Engineer: This site on the autoproteolytic subunit of bacterial translesion DNA polymerase V mixes oily and aromatic strand residues with polar and charged loops. How does a binder cover the first kind while satisfying the second?

The target is: MPRGGIRPGQGRKPGFGPYGEPTQVIRVPVSRVGEIKAYLQKPKRPFWPSEIEWLGAASLATPAALPLFEGSVPAGFPSPAEDYAEGTLDLNAYLVEHEAATFYVRVTGESMRDAGILSGDLIAVDRALEARHGDIVLAVLDGQLTVKELYQQPDAVRLLPHNPDYAPILIQPGQELQIWGVVKGVVRKLK

The starting 64-residue minibinder is: MVEELKKMSDEELEALLIEYPERMFAIMEANGGKVKPNSPDMKELVRLDENSENVYKEMERRAQ

Co-folded model of the target and the binder:
Amino acid sequence: MPRGGIRPGQGRKPGFGPYGEPTQVIRVPVSRVGEIKAYLQKPKRPFWPSEIEWLGAASLATPAALPLFEGSVPAGFPSPAEDYAEGTLDLNAYLVEHEAATFYVRVTGESMRDAGILSGDLIAVDRALEARHGDIVLAVLDGQLTVKELYQQPDAVRLLPHNPDYAPILIQPGQELQIWGVVKGVVRKLK
Amino acid sequence: MVEELKKMSDEELEALLIEYPERMFAIMEANGGKVKPNSPDMKELVRLDENSENVYKEMERRAQ
């Protein structure tokens, strides 16, 4: 560590041992030693591209408007008969803003788990949207597809996972990043 | 390529918007999900992505 000089390590410098990074000595209960050693041997995944399966372009040619029942509608809405007449939802029309620019893919992997995107989920990707800081994007980085949050500031571009087991990806000069679209929604079948 | 798009019907443009992503994903699949930098397939991915964007821009222009 170049800042602030070397701490007195009680007469010992941190080493790089079997972990490839500095270490220090700690005391732990003897009964927990095996558990702790096993935890430390698990590698942190620095980068795992999401597996992406093309499912098809979005299409609104076959409308599927289905009843939408108003269990969550605020008080003061029109009568049930009016709500029923106007209370339909076509899920494709709900998710798809730009039909000609939208397609569906299946995502596998865990890197976006805490954003609510689970392995096996479908995502709707909109190519007409301009990707902005904070958007979840489908991107190709160095020839591999991935789904990540875009961090885009004047001084840095990064691809951020939503899973602490995965490392953020800092985009370096010379890396090839193509943003193929903005993720608009997630669909998960449970049966 | 942009000037040729202006001559196309709306139906032809919509067909291209479907065709381009299908071809892009087909290239990814043919490469086992990993396309080598600076390869002919990478250059084709870039070309298809740019062409798809140009088609969308032309369709937006017509809708204004």

Analyst: All structures and outcomes here are a structural model's predictions, likely but not verified by measurement. The binder's second helix lays Phe25 against the target's Ile52, Trp54, Phe103, Val105, Leu145 and Trp180. The following loop hydrogen-bonds to target Gly143, and Asp49 in the third helix forms a salt bridge with target Arg127. Each trial mutates the baseline, meaning the best binder so far.

Engineer: Is mutating lysine 6 to tyrosine and methionine 24 to tyrosine likely to make the binder stickier?

Analyst: No, likely far less sticky. Lys6, in the first helix, has no steady target contact, while Met24, in the second, rests on target Trp180. The variant cannot be placed reliably. A rigid ring at 24 may crowd the interface, but the mutations aren't separated.

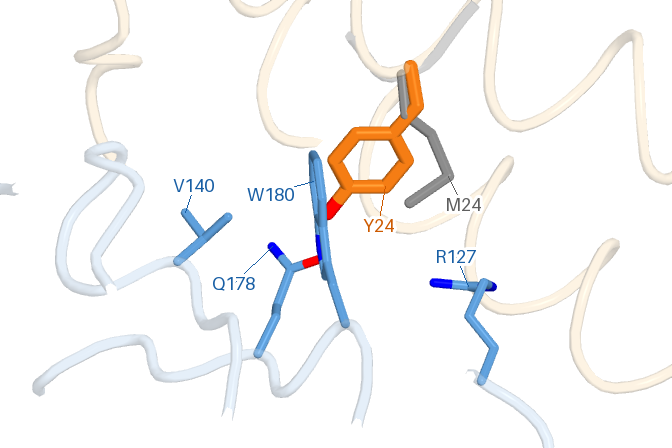
Methionine 24 to tyrosine, overlaid on the baseline pose, with the old side chain gray, the new one orange, and target Arg127, Val140, Gln178 and Trp180 blue. Throughout, dashed lines are the polar contacts of just the one model drawn; a bond that most other predictions lack is treated as absent in the text.

Engineer: How does valine 35 to serine affect the thermodynamic favourability of binding?

Analyst: It is predicted to go down. This loop residue keeps its backbone hydrogen bond to target Gly143, and binder Met42 gains contact there too. The contacts don't explain the loss; perhaps valine's branching helps shape the loop.

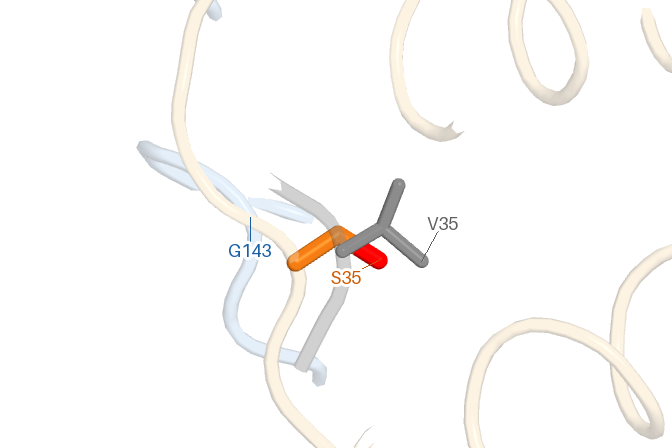
Valine 35 to serine, beside target Gly143.

Engineer: Is binding gained or reduced with glutamate 22 to valine?

Analyst: Neither; predicted binding is about the same, so the baseline stays. Both side chains lie against target Trp54 from the second helix, suggesting that this contact doesn't need a charge.

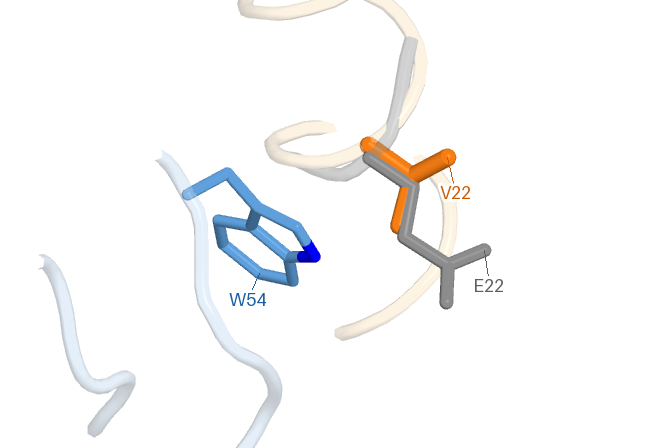
Glutamate 22 to valine, beside target Trp54.

Engineer: Does binding stay intact with methionine 28 to phenylalanine and aspartate 49 to asparagine?

Analyst: Yes, it is modelled as roughly unchanged, and neither is kept. In the second helix, Phe28 retains methionine's contacts with target Leu145 and Trp180 and adds Val140, Gly143 and Gln144. Binder Pro37 also meets target Asp142. However, the salt bridge to target Arg127 becomes a hydrogen bond, so broader packing may be offsetting lost charge pairing.

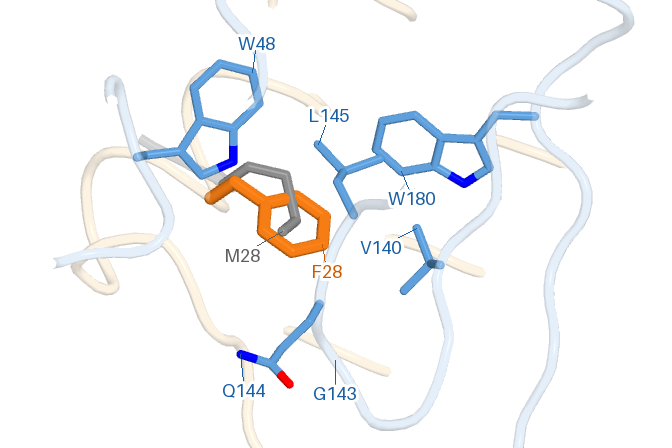
Methionine 28 to phenylalanine, with target Val140, Gly143, Gln144, Leu145 and Trp180.

Engineer: Are phenylalanine 25 to tryptophan and aspartate 49 to glutamine likely to make it stickier?

Analyst: No, likely about the same, so the baseline stands. Trp25 reaches target Trp48 but gives up Phe103, Val105 and Trp180. Gln49 trades the salt bridge for hydrogen bonds to the target's Arg127 and Ile179 backbone. Binder Tyr56 also engages that arginine, while binder Ile18 and Glu22 lose their packing. These changes may cancel.

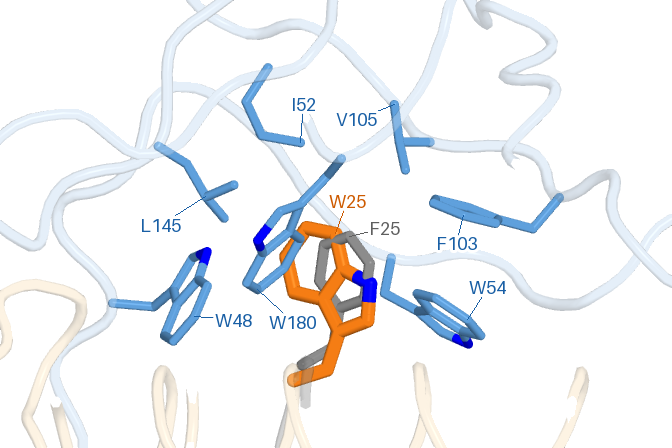
Phenylalanine 25 to tryptophan, among target Trp48, Trp54, Phe103, Val105 and Trp180.

Engineer: How does binding favourability respond to methionine 28 to phenylalanine with valine 35 to leucine?

Analyst: It goes down in the prediction. Phe28 makes the same expanded contacts as before, and Leu35 keeps the backbone bond to target Gly143. Since serine at 35 also does worse, losing valine is the likelier cause, though this pair doesn't isolate it.

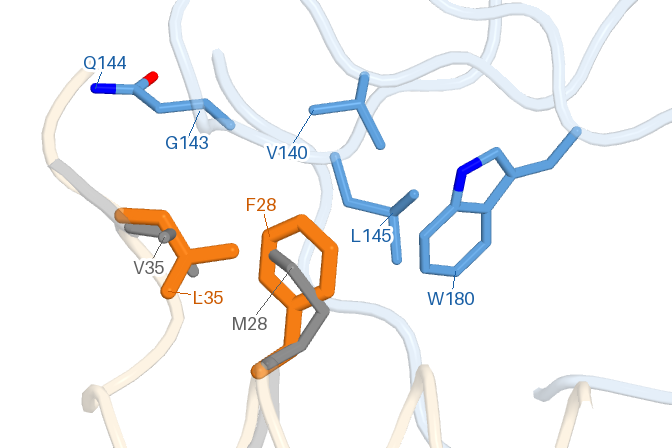
Methionine 28 to phenylalanine and valine 35 to leucine, near target Val140, Gly143, Leu145 and Trp180.

Engineer: Is binding gained or reduced with methionine 28 to serine?

Analyst: Predicted binding is greatly reduced, and no dependable bound arrangement emerges. Methionine covers target Leu145 and Trp180, and serine is probably too short and polar to replace it on that oily surface.

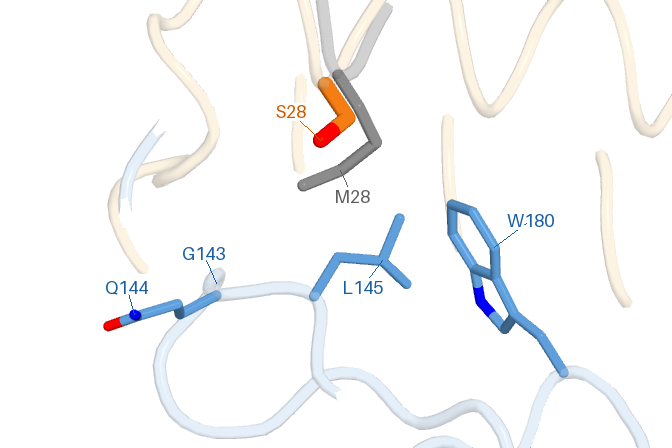
Methionine 28 to serine, near target Gly143, Gln144, Leu145 and Trp180.

Engineer: Does binding stay intact with leucine 17 to serine and valine 35 to asparagine?

Analyst: No, it is expected to weaken. Leu17, in the second helix, sits against target Ala100, which serine only grazes. Asn35 keeps the backbone bond and, with binder Met42, packs against target Gly143, but binder Phe25 loses target Ile52. Either mutation could be responsible.

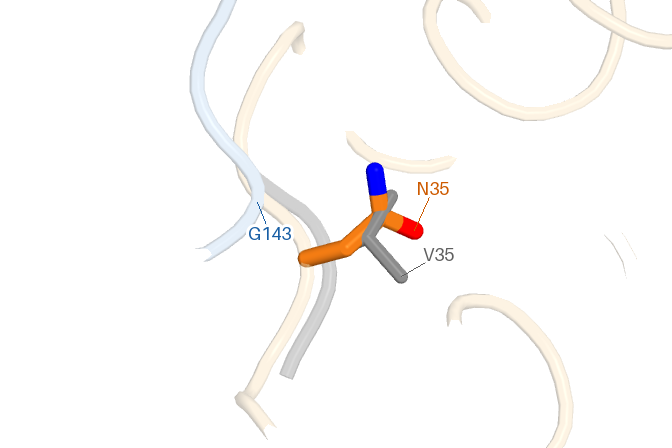
Valine 35 to asparagine, beside target Gly143.

Engineer: Is phenylalanine 25 to leucine likely to make the binder stickier?

Analyst: No, likely less sticky. Leucine still touches target Trp54, Phe103 and Trp180 but misses Ile52, Val105 and Leu145. Being hydrophobic seems insufficient here without the reach of an aromatic ring.

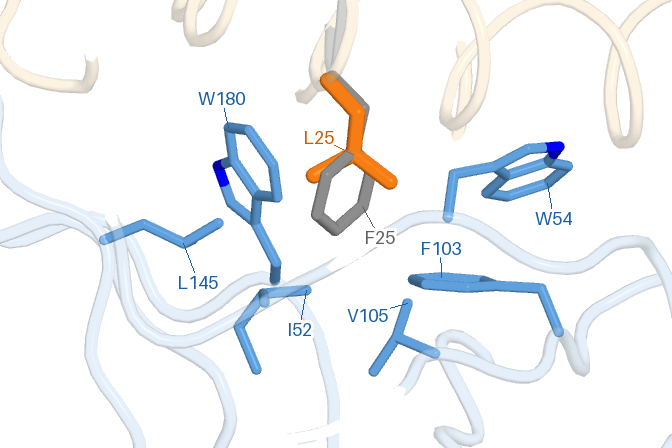
Phenylalanine 25 to leucine, with the old binder overlaid on the new pose, among target Ile52, Trp54, Phe103, Val105, Leu145 and Trp180.

Engineer: How do serine 52 to phenylalanine and methionine 59 to leucine affect binding favourability?

Analyst: It is predicted to go up, and both third-helix mutations enter the baseline. Ser52's hydrogen bond to target Arg127 gives way to packing against that residue and Ala101. Arginine's long chain and flat charged tip can both suit an aromatic neighbour. Position 59 merely loses a faint touch on target Ala100, so Phe52 is the plausible, though unproven, contributor.

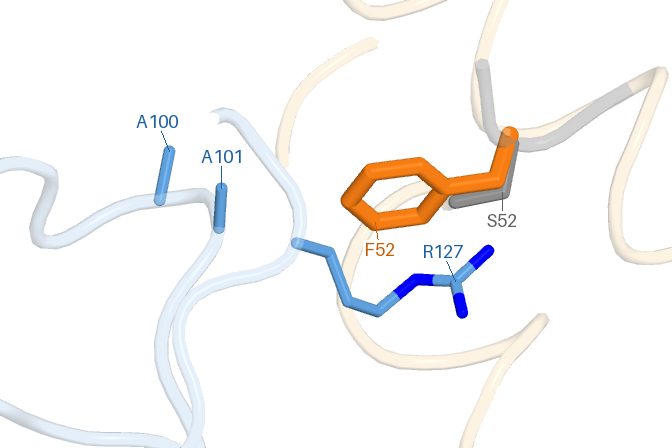
Serine 52 to phenylalanine, near target Ala100, Ala101 and Arg127.

Engineer: Is binding gained or reduced with proline 21 to methionine and leucine 45 to phenylalanine?

Analyst: Sharply reduced, as modelled. In the baseline, second-helix Pro21 nestles against target Trp54 and Phe103, and third-helix Leu45 against target Trp180. The variant has no trustworthy placement; either larger side chain might overfill its space.

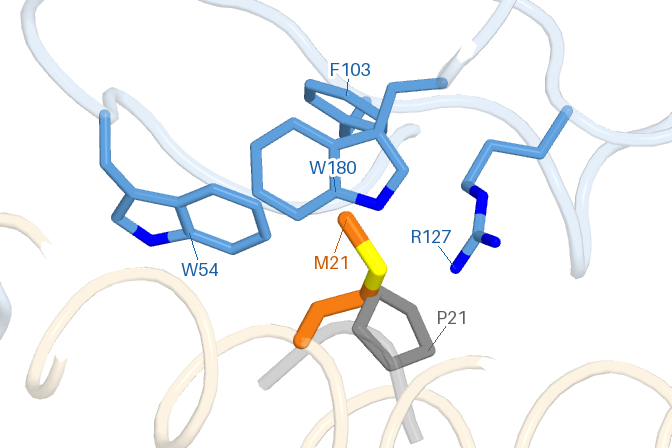
Proline 21 to methionine, near target Trp54, Phe103, Arg127 and Trp180.

Engineer: Does binding stay intact with glutamate 22 to aspartate and leucine 45 to isoleucine?

Analyst: No, computed binding weakens. Asp22 stays against target Trp54 and adds a hydrogen bond to it, and Ile45 still meets target Trp180. But binder Pro21 loses target Phe103, and binder Met24 loses its baseline contact with target Arg127. Even conservative mutations can apparently shift nearby packing.

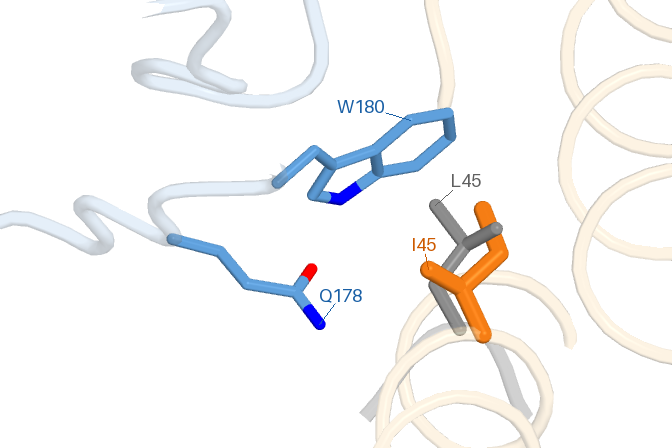
Leucine 45 to isoleucine, beside target Gln178 and Trp180.

Engineer: Are leucine 17 to tyrosine and glutamate 22 to aspartate likely to make it stickier?

Analyst: No, likely much less sticky. The original residues touch target Ala100 and Trp54 respectively, and the new complex is too uncertain to read. Tyrosine may be too bulky beside that alanine, though aspartate could share the blame.

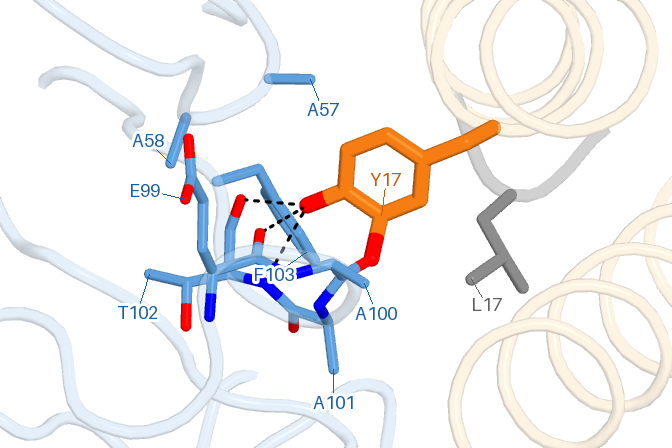
Leucine 17 to tyrosine, near target Ala57, Glu99, Ala100 and Phe103.

Engineer: What happens to binding favourability with glutamate 22 to aspartate and methionine 24 to leucine?

Analyst: It drops steeply in the prediction. Asp22 again hydrogen-bonds to target Trp54, while Leu24 keeps target Trp180 and exchanges Arg127 for Val140. Those modest changes don't explain so large a loss. Methionine's flexibility may matter, but every variant with Asp22 also does worse.

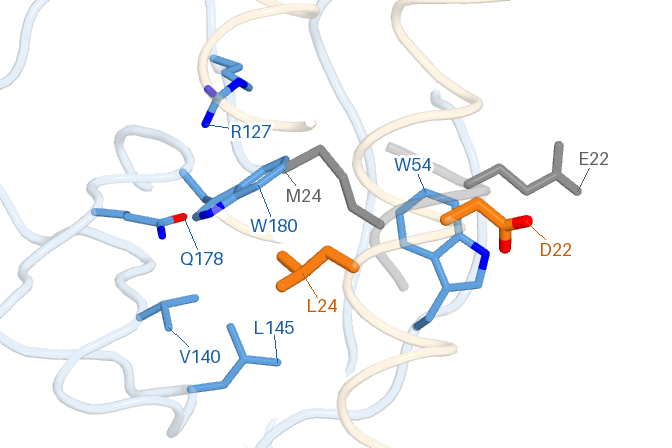
Methionine 24 to leucine and glutamate 22 to aspartate, with target Trp54, Arg127, Val140 and Trp180.

Engineer: Is binding gained or reduced with glutamate 14 to lysine and isoleucine 18 to alanine?

Analyst: Predicted binding is gained, and both second-helix mutations join the baseline. Position 14 has no steady target contact either way. Ile18 leans on target Ala57, whereas alanine only brushes it and Trp54. The contacts offer no clear explanation; altered charge or relieved crowding might contribute.

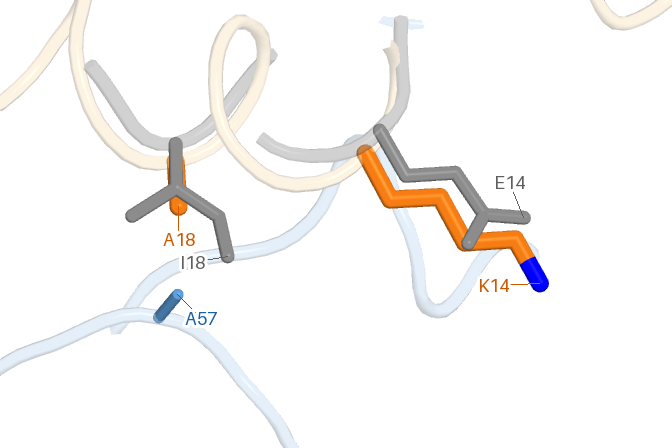
Isoleucine 18 to alanine and glutamate 14 to lysine, with target Ala57.

Engineer: Does binding stay intact with proline 21 to glycine and phenylalanine 52 to lysine?

Analyst: No, it is predicted to weaken greatly, leaving no reliable pose. Glycine removes the ring that meets target Trp54 and Phe103. Lysine replaces the ring against target Ala101 and Arg127 with a charge that the arginine may repel. Either could be costly.

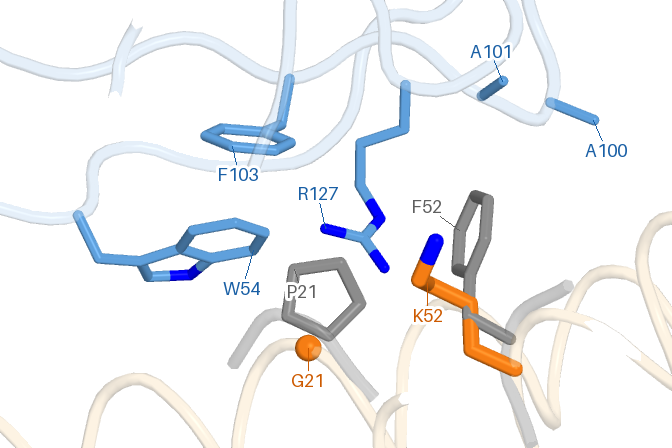
Phenylalanine 52 to lysine and proline 21 to glycine, overlaid on the baseline pose, with target Trp54, Ala101, Phe103 and Arg127.

Engineer: Is leucine 17 to alanine likely to make the binder stickier?

Analyst: Yes, likely stickier, and it is kept. Alanine still rests on target Ala100. The binder's Pro37 and Phe52 gain target Asp142 and Phe103 respectively, and its Glu53 forms a salt bridge with target Arg127, although its Met28 loses target Gln144. A small nonpolar residue may let the helices settle better, which fits the poorer results of the pairs containing polar serine or bulky tyrosine here.

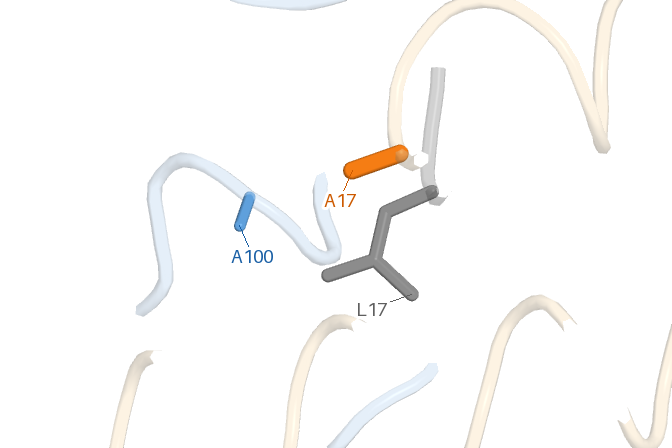
Leucine 17 to alanine, beside target Ala100.

Engineer: Which design is best overall?

Analyst: The one combining glutamate 14 to lysine, leucine 17 to alanine, isoleucine 18 to alanine, serine 52 to phenylalanine and methionine 59 to leucine. It is predicted to be far better than the start, with a confidently modelled interface.

Its sequence is: MVEELKKMSDEELKALAAEYPERMFAIMEANGGKVKPNSPDMKELVRLDENFENVYKELERRAQ

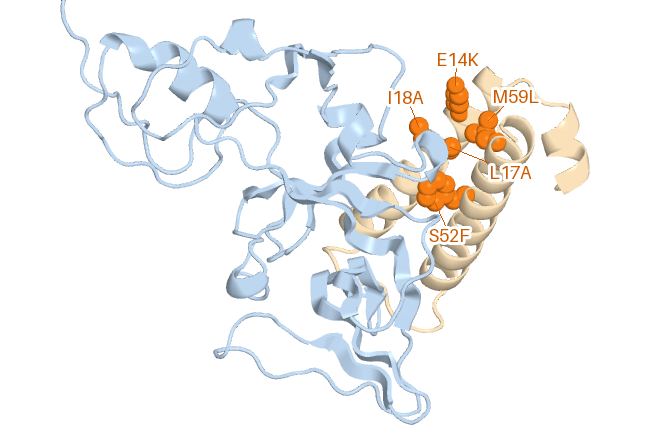
The final complex, with the target pale blue, the binder pale orange and side chains that differ from the start as orange spheres.

Engineer: What does this target want from a binder?

Analyst: The predictions favour a hydrophobic centre, with the binder's Phe25 spanning the target's strands and its Pro21, Met24, Met28 and Leu45 helping cover target Trp54, Phe103, Leu145 and Trp180. Position 25 appears to need an aromatic ring and 28 a sizeable nonpolar side chain, while 22 accepts glutamate or valine. In the loop, they favour valine at 35, although its bond to target Gly143 uses the backbone.

Around target Arg127, they favour the binder's aromatic Phe52 and Tyr56 alongside acidic Asp49 and Glu53, though neutral amides at 49 are tolerated in paired mutations. Facing target Ala100, they favour alanine at 17. They argue against shrinking 25 or 28 and, less certainly because the mutations come in pairs, against replacing Pro21, Met24 or Leu45, or placing tyrosine at 17, aspartate at 22 or lysine at 52.